The target is a bacterial toxin of the BrnT family, with this sequence: MSVPTTPEFEWDATKARENLKKHGVAFEEALTVFADPLARIFDDPDHSENEQRELIVGHSAQQRLLVVSFTERQPRTRIISAREATTLERRDYEENGPKTTA

The site combines a largely hydrophobic patch with flanking loops and acidic side chains. A 92-residue minibinder meets it mainly through its second and fourth helices, and starts as: SNSNRKNETPEEKLLRFNQKFIANSLSFASELLERFRSLPDAEDYTEQMEFLEEFISYLKEVRKDIENASVAQKRKMQEMYELAVELSKLIQ

Backbone model:
């Protein structure tokens, strides 16, 4: 490729294939959650001491509510896993979001 | 560079990620457009190249005022990105 080469996002190709098989979510779709202006970001409760993992919860380009695990590894954001939100997580998202609608 | 973000509000952090998505999408779409233009049969992909030009223009428009971009504008950006990903499969 002959253009500036580093996308802002990265992932392990093997984990992306495993995630698609396991959860039905491609990391290309998961990446679109980072465009959602209504997404919410949380600390991942299963942190490792050497890597702070976070969760972003929001709607993808396919209009699915996803939970995407990531870590920031300069200069890129690394996607670790992605899945659809559970029914409980969707309910919490809808009831406790930063929405400004009355 | 931008490694120190300890004073970032949740809203500022999300905005930064929206900006990262735009930067990533601009790079992807620009590279993809150039790949189509370089094909010996580029004329067969005129509509795809026109779409990518529109996507690039739209990304730049949203970037100019990302703080005030509407949900609909950002959703359209998401949708155009996914279509660009599908287009990239035509030349693999």
């Amino acid at each position: 490729m002959s253009v500036p080469t580093t996308p802002e996002f990265e992932w392990d190709a093997t984990k992306a294939r495993e995630n698609l098989k396991k959860h039905g979510v491609a990391f290309e779709e998961a990446l679109t959650v980072f465009a959602d202006p209504l997404a919410r970001i949380f600390d991942d409760p299963d942190h490792s001491e050497n890597e702070q993992r976070e969760l972003i919860v929001g709607h993808s380009a396919q209009q699915r509510l996803l939970v995407v695990s990531f870590t920031e590894r300069q200069p890129r954001t690394r996607i670790i896993s992605a899945r659809e939100a559970t029914t409980l997580e969707r309910r919490d998202y809808e009831e406790n979001g930063p929405k400004t609608t009355a | 560079s931008n490694s120190n973000r300890k004073n970032e509000t949740p809203e500022e952090k999300l905005l930064r990620f929206n900006q990262k998505f735009i930067a990533n999408s601009l790079s992807f779409a620009s590279e993809l457009l150039e790949r189509f233009r370089s094909l010996p049969d580029a004329e067969d992909y005129t509509e795809q190249m026109e779409f990518l030009e529109e996507f690039i223009s739209y990304l730049k428009e949203v970037r100019k005022d990302i703080e005030n971009a509407s949900v609909a504008q950002k959703r359209k950006m998401q949708e155009m990105y996914e279509l660009a990903v599908e287009l990239s499969k035509l030349i693999q």

All structures and binding effects described here are computed predictions rather than measurements. Each candidate is built on, and compared with, the best design so far, called the reference.

## N4D

Binder N4, in helix 1, has no lasting contact with the target. What does N4D do to target engagement?

It probably strengthens it, and this candidate becomes the reference. D4 also stays clear of the target, so the contacts do not explain the gain.

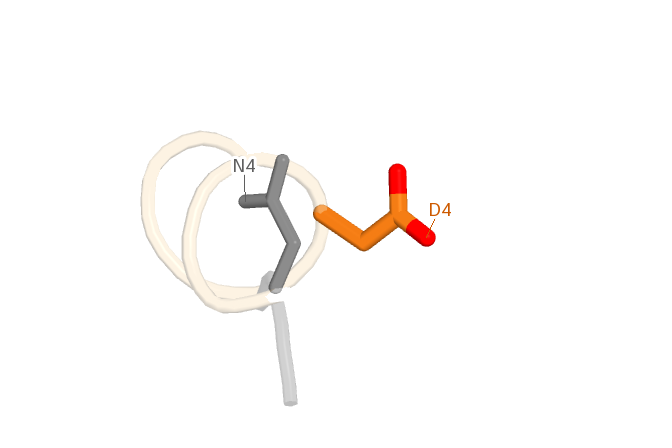
N4D has no target residue near enough to draw; close-ups show the old side chain in gray, the new one in orange and target residues in blue. Here and below, any dashes link polar atoms that lie close in one sampled model; only those that persist from model to model count as bonds in the text.

## V71I

Binder V71, in helix 4, rests against target P37 and L38. Is there any binding benefit from V71I?

Neither benefit nor harm is predicted, and the reference stands. Isoleucine touches the same pair, so its extra carbon seems to add little.

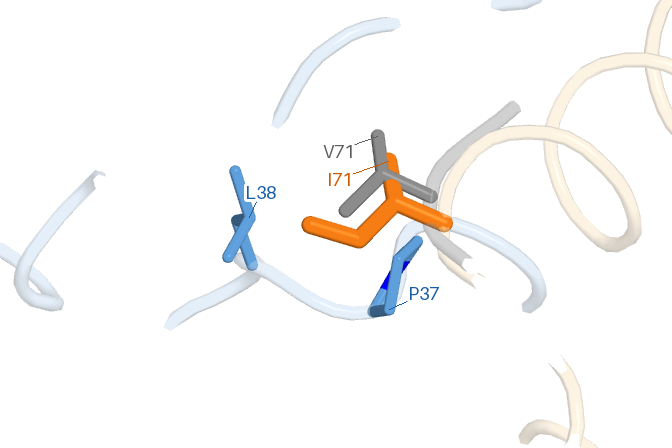
V71I is shown beside target P37 and L38.

## F28Y+R35M

In binder helix 2, F28 has no consistent target partner and R35 touches target M1. Is the effect of F28Y+R35M on affinity positive, negative or null?

The predicted effect is positive, and both changes enter the reference. Y28 meets target P4 and T6, M35 meets target V3 and P4, and binder E31 gains hydrogen bonds to target T5. The pair plausibly secures the target's N-terminal segment, whose valine and proline suit nonpolar partners, but neither change can take sole credit.

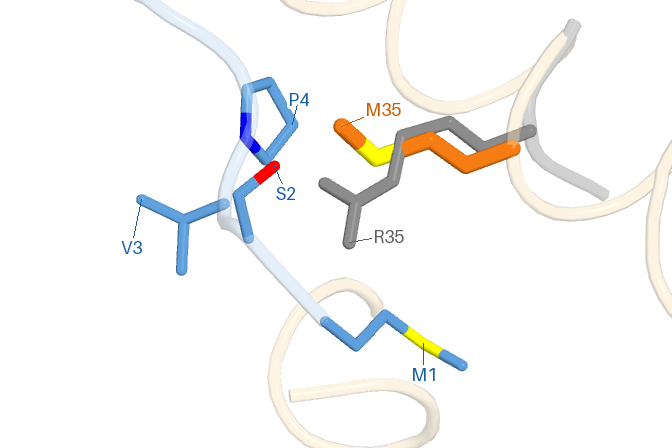
R35M is shown with target M1, S2, V3 and P4.

## N24I

Binder N24, in helix 2, touches target T6, E8 and F9 and hydrogen-bonds to the E8 backbone. Does N24I improve, impair or maintain binding?

It likely impairs binding severely and is dropped. I24 still reaches target T6 and F9 but loses E8, while binder K20 loses its salt bridge to that same glutamate. Isoleucine's side chain cannot hydrogen-bond, which probably frees this stretch of target backbone.

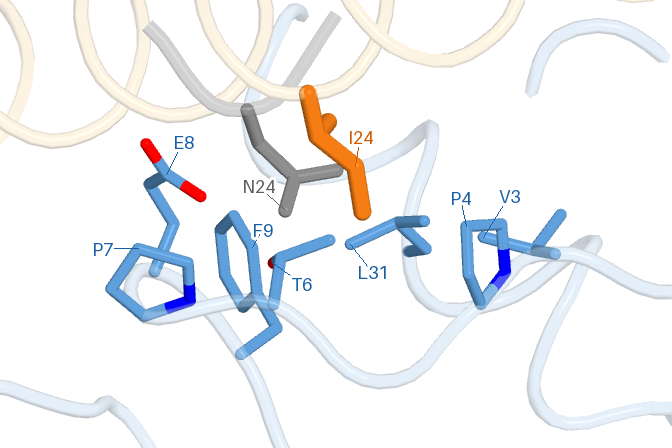
N24I is shown near target T6, P7, E8 and F9.

## Y28V

Binder Y28 lies against target P4 and T6. What follows for engagement from Y28V?

Probably little changes, and the reference keeps tyrosine. V28 touches only target P4, suggesting that the ring and its contact with T6 are dispensable.

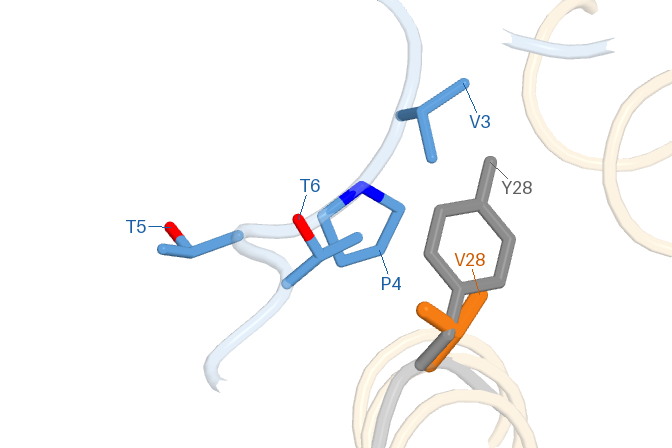
Y28V is shown alongside target V3, P4, T5 and T6.

## N18Q

Binder N18, in helix 2, touches target A35 and hydrogen-bonds to the backbone of target F34. Does N18Q bring any binding benefit?

Yes, a predicted benefit, and the change joins the reference. Q18 retains target A35 but loses the hydrogen bonds, while binder Q78 gains packing against target T32. The longer side chain may let the helices settle differently, though the contacts offer no clear explanation.

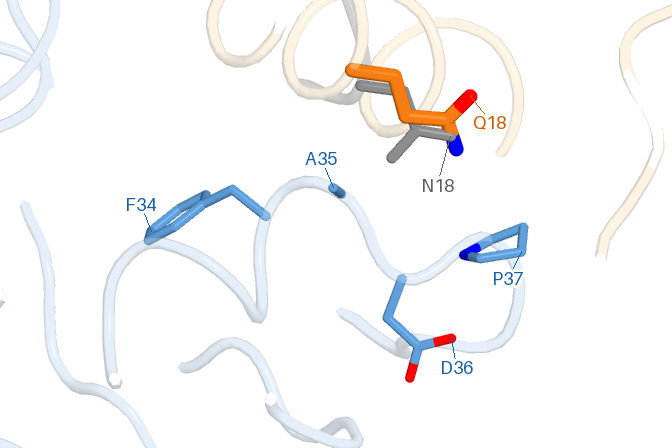
N18Q is shown with target F34, A35, D36 and P37.

## R75Y

Binder R75, in helix 4, forms a salt bridge with target D36. Is R75Y positive, negative or neutral for affinity?

It is strongly negative in the prediction, so arginine stays. Y75 finds no stable partner, and binder Y28 and M35 lose some N-terminal target contacts. Removing the positive charge opposite the aspartate is the likely cause.

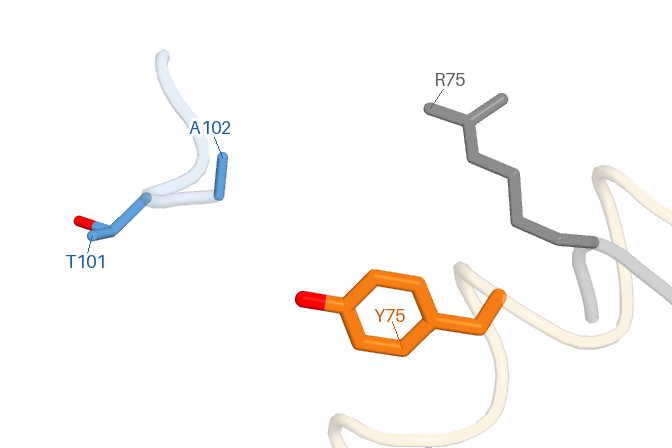
R75Y is shown with the old binder overlaid on the new pose, near target T101 and A102.

## F21M

Binder F21, in helix 2, sits against target L31, T32 and A35. Should F21M improve, impair or maintain binding?

It likely impairs binding greatly and is not kept. M21 gains target F9 and F34 but leaves T32, and binder N24 loses its hydrogen bond to target E8. A flexible chain apparently cannot replace the ring's shape here.

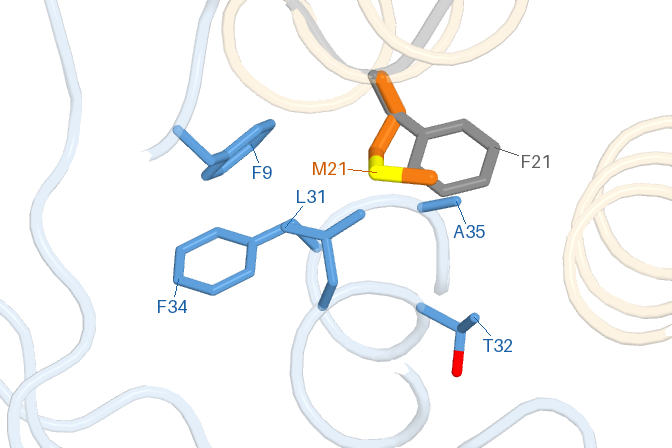
F21M is shown among target F9, L31, T32, F34 and A35.

## K74L

Binder K74, in helix 4, leans on target P37. How does K74L affect engagement?

It probably stays about the same, and the reference is unchanged. Leucine also touches the proline, suggesting that this contact relies on carbon atoms more than charge.

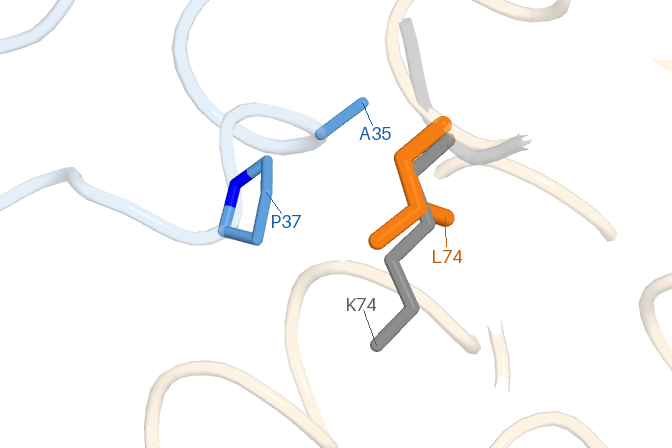
K74L is shown next to target A35 and P37.

## N24A+V71D

Binder N24 contacts target T6, E8 and F9, while binder V71 now touches only target P37. Is any binding gained from N24A+V71D?

None: the pair is a large predicted liability and is discarded. The binder shifts on the target. A24 keeps its neighbours and has a backbone hydrogen bond to target E8, but D71 loses contact. Removing the amide, placing a charge beside a nonpolar proline, or both could be responsible.

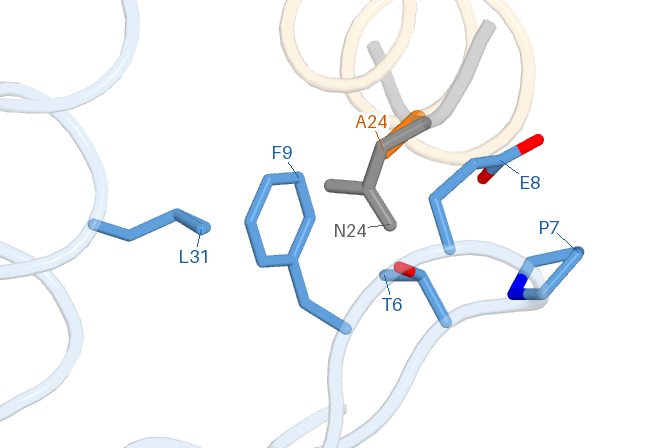
N24A is shown with target T6, P7, E8, F9 and L31.

## F17V+Q78F

Binder F17, in helix 2, contacts target F34, I41, F70 and E72. Binder Q78, in helix 4, touches target T32, A35 and A61 and hydrogen-bonds to the target backbone at T32 and H59. Which way, if any, does F17V+Q78F move affinity?

The computed effect is sharply negative, and neither change is kept. V17 no longer reaches target E72. F78 adds target S60 but loses the hydrogen bonds, and the salt bridge from binder R75 to target D36 disappears. Poorer hydrophobic filling and lost polar pairing may both contribute.

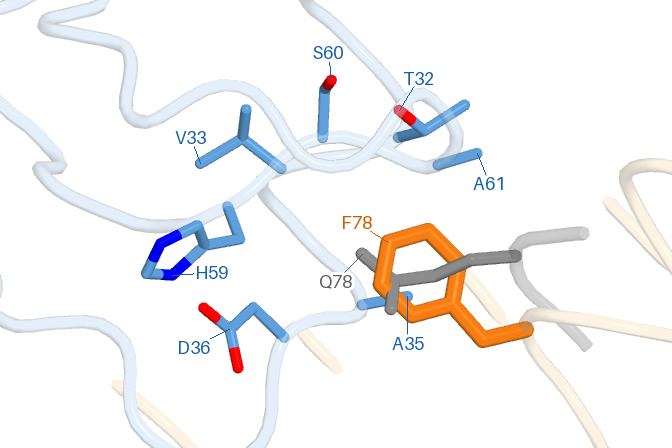
Q78F is shown near target T32, A35, H59, S60 and A61.

## F21Y+A23V

In helix 2, binder F21 meets target L31, T32 and A35, and binder A23 meets target E8. Does F21Y+A23V help, hurt or preserve binding?

It likely hurts a great deal, so the reference holds. Both residues keep their partners, yet binder M35 loses target V3 and P4, and binder Y28 loses target T6. The added hydroxyl or the bulkier valine may nudge the helix out of place.

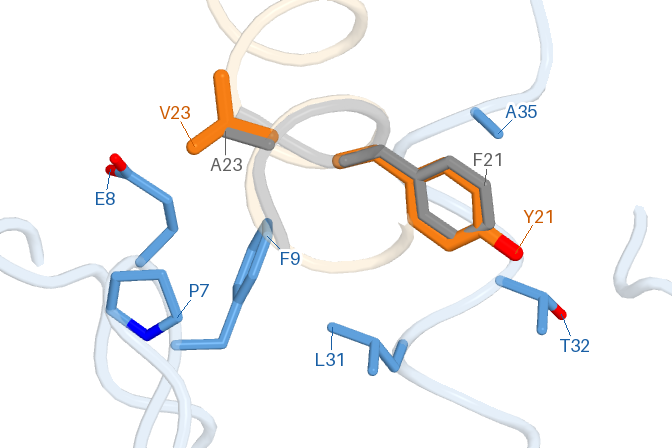
F21Y+A23V is shown with target E8, L31, T32 and A35 and their neighbours.

## F17M

Binder F17 nestles among target F34, I41, F70 and E72. What is the consequence of F17M for engagement?

There is probably no real difference, and phenylalanine remains. M17 keeps only target F34 and E72, so a long nonpolar side chain seems sufficient without a ring.

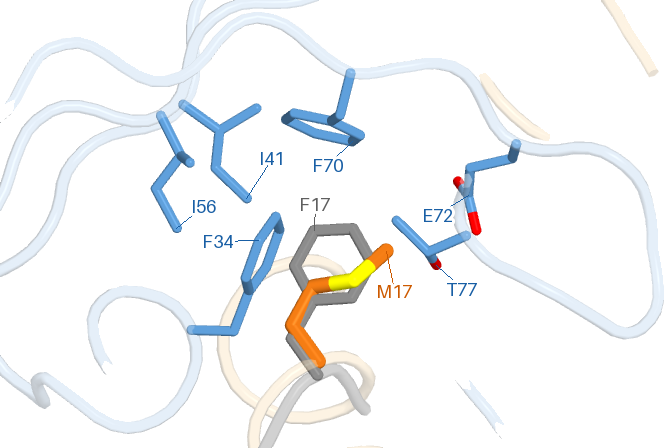
F17M is shown among target F34, I41, F70 and E72.

## S88W

Binder S88, in helix 4, just grazes target P4. Does binding benefit from S88W?

No, it is a major predicted liability and is set aside. W88 reaches target V3, but binder Y28 and E31 lose contacts along target P4 to T6. The large ring may crowd that segment away from helix 2.

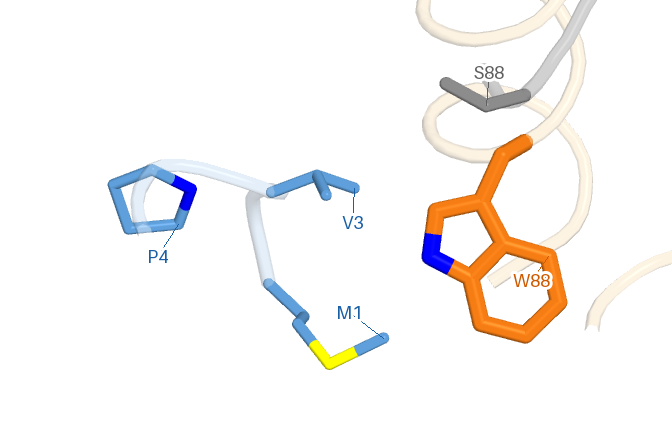
S88W is shown beside target M1, V3 and P4.

## L14I+Q78T

Binder L14, in helix 2, touches target A39 and I41, while binder Q78 bonds to the target backbone at T32 and H59. Is the affinity effect of L14I+Q78T positive, negative or null?

It is predicted to be roughly null, leaving the reference in place. I14 adds target P37, and T78 touches target T32 and A61 without the hydrogen bonds. Either those bonds are dispensable or gains elsewhere offset them.

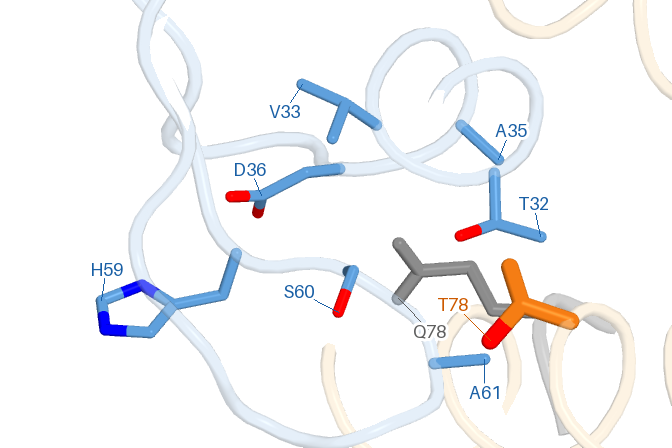
Q78T is shown with target T32, A35, H59 and A61.

## Q78Y

Besides its hydrogen bonds, binder Q78 fits against target T32, A35 and A61. Does Q78Y improve, impair or maintain binding?

It likely impairs binding heavily, and glutamine stays. Y78 adds contact with target D36 and S60 but loses the hydrogen bonds, and binder E82 loses its bond to target Q62. Since the threonine candidate tolerates losing the backbone bonds, aromatic bulk is the likelier problem.

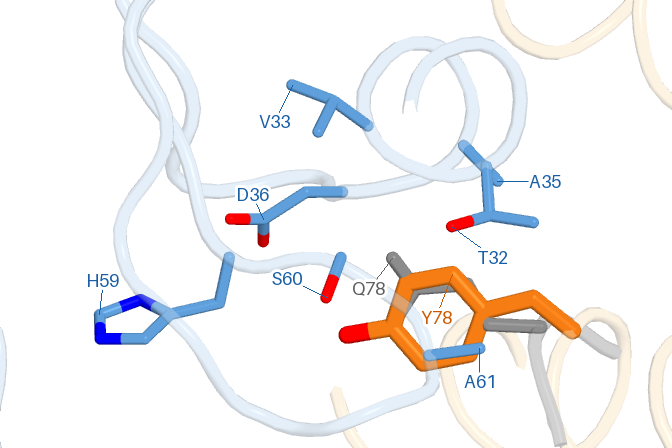
Q78Y is shown near target T32, A35, D36, S60 and A61.

## What does this target want from a binder?

The best design carries N4D+N18Q+F28Y+R35M and is predicted to bind far better than the start. Its sequence is: SNSDRKNETPEEKLLRFQQKFIANSLSYASELLEMFRSLPDAEDYTEQMEFLEEFISYLKEVRKDIENASVAQKRKMQEMYELAVELSKLIQ

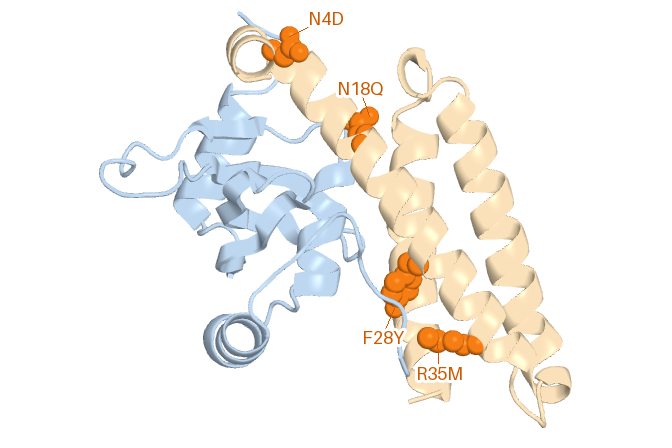
The final complex shows the target in pale blue, the binder in pale orange and the changed side chains as orange spheres.

On binder helix 2, the predictions favor a hydrophobic centre: phenylalanine at 21 against target L31, T32 and A35, and phenylalanine or methionine at 17 against target F34. Around it, they favor glutamine at 18 and asparagine at 24, whose amide can bond to the target E8 backbone. Methionine at 35, together with tyrosine or valine at 28, suits the target's N-terminal segment.

On binder helix 4, they favor arginine at 75 opposite target D36, valine or isoleucine at 71 and lysine or leucine at 74 beside target P37, and a modest polar side chain at 78. Aspartate at binder position 4 is favored for no evident structural reason.

They argue against aromatic rings at binder positions 75, 78 and 88, methionine at 21, and giving up the amide at 24, even where the replacement touches more of the target.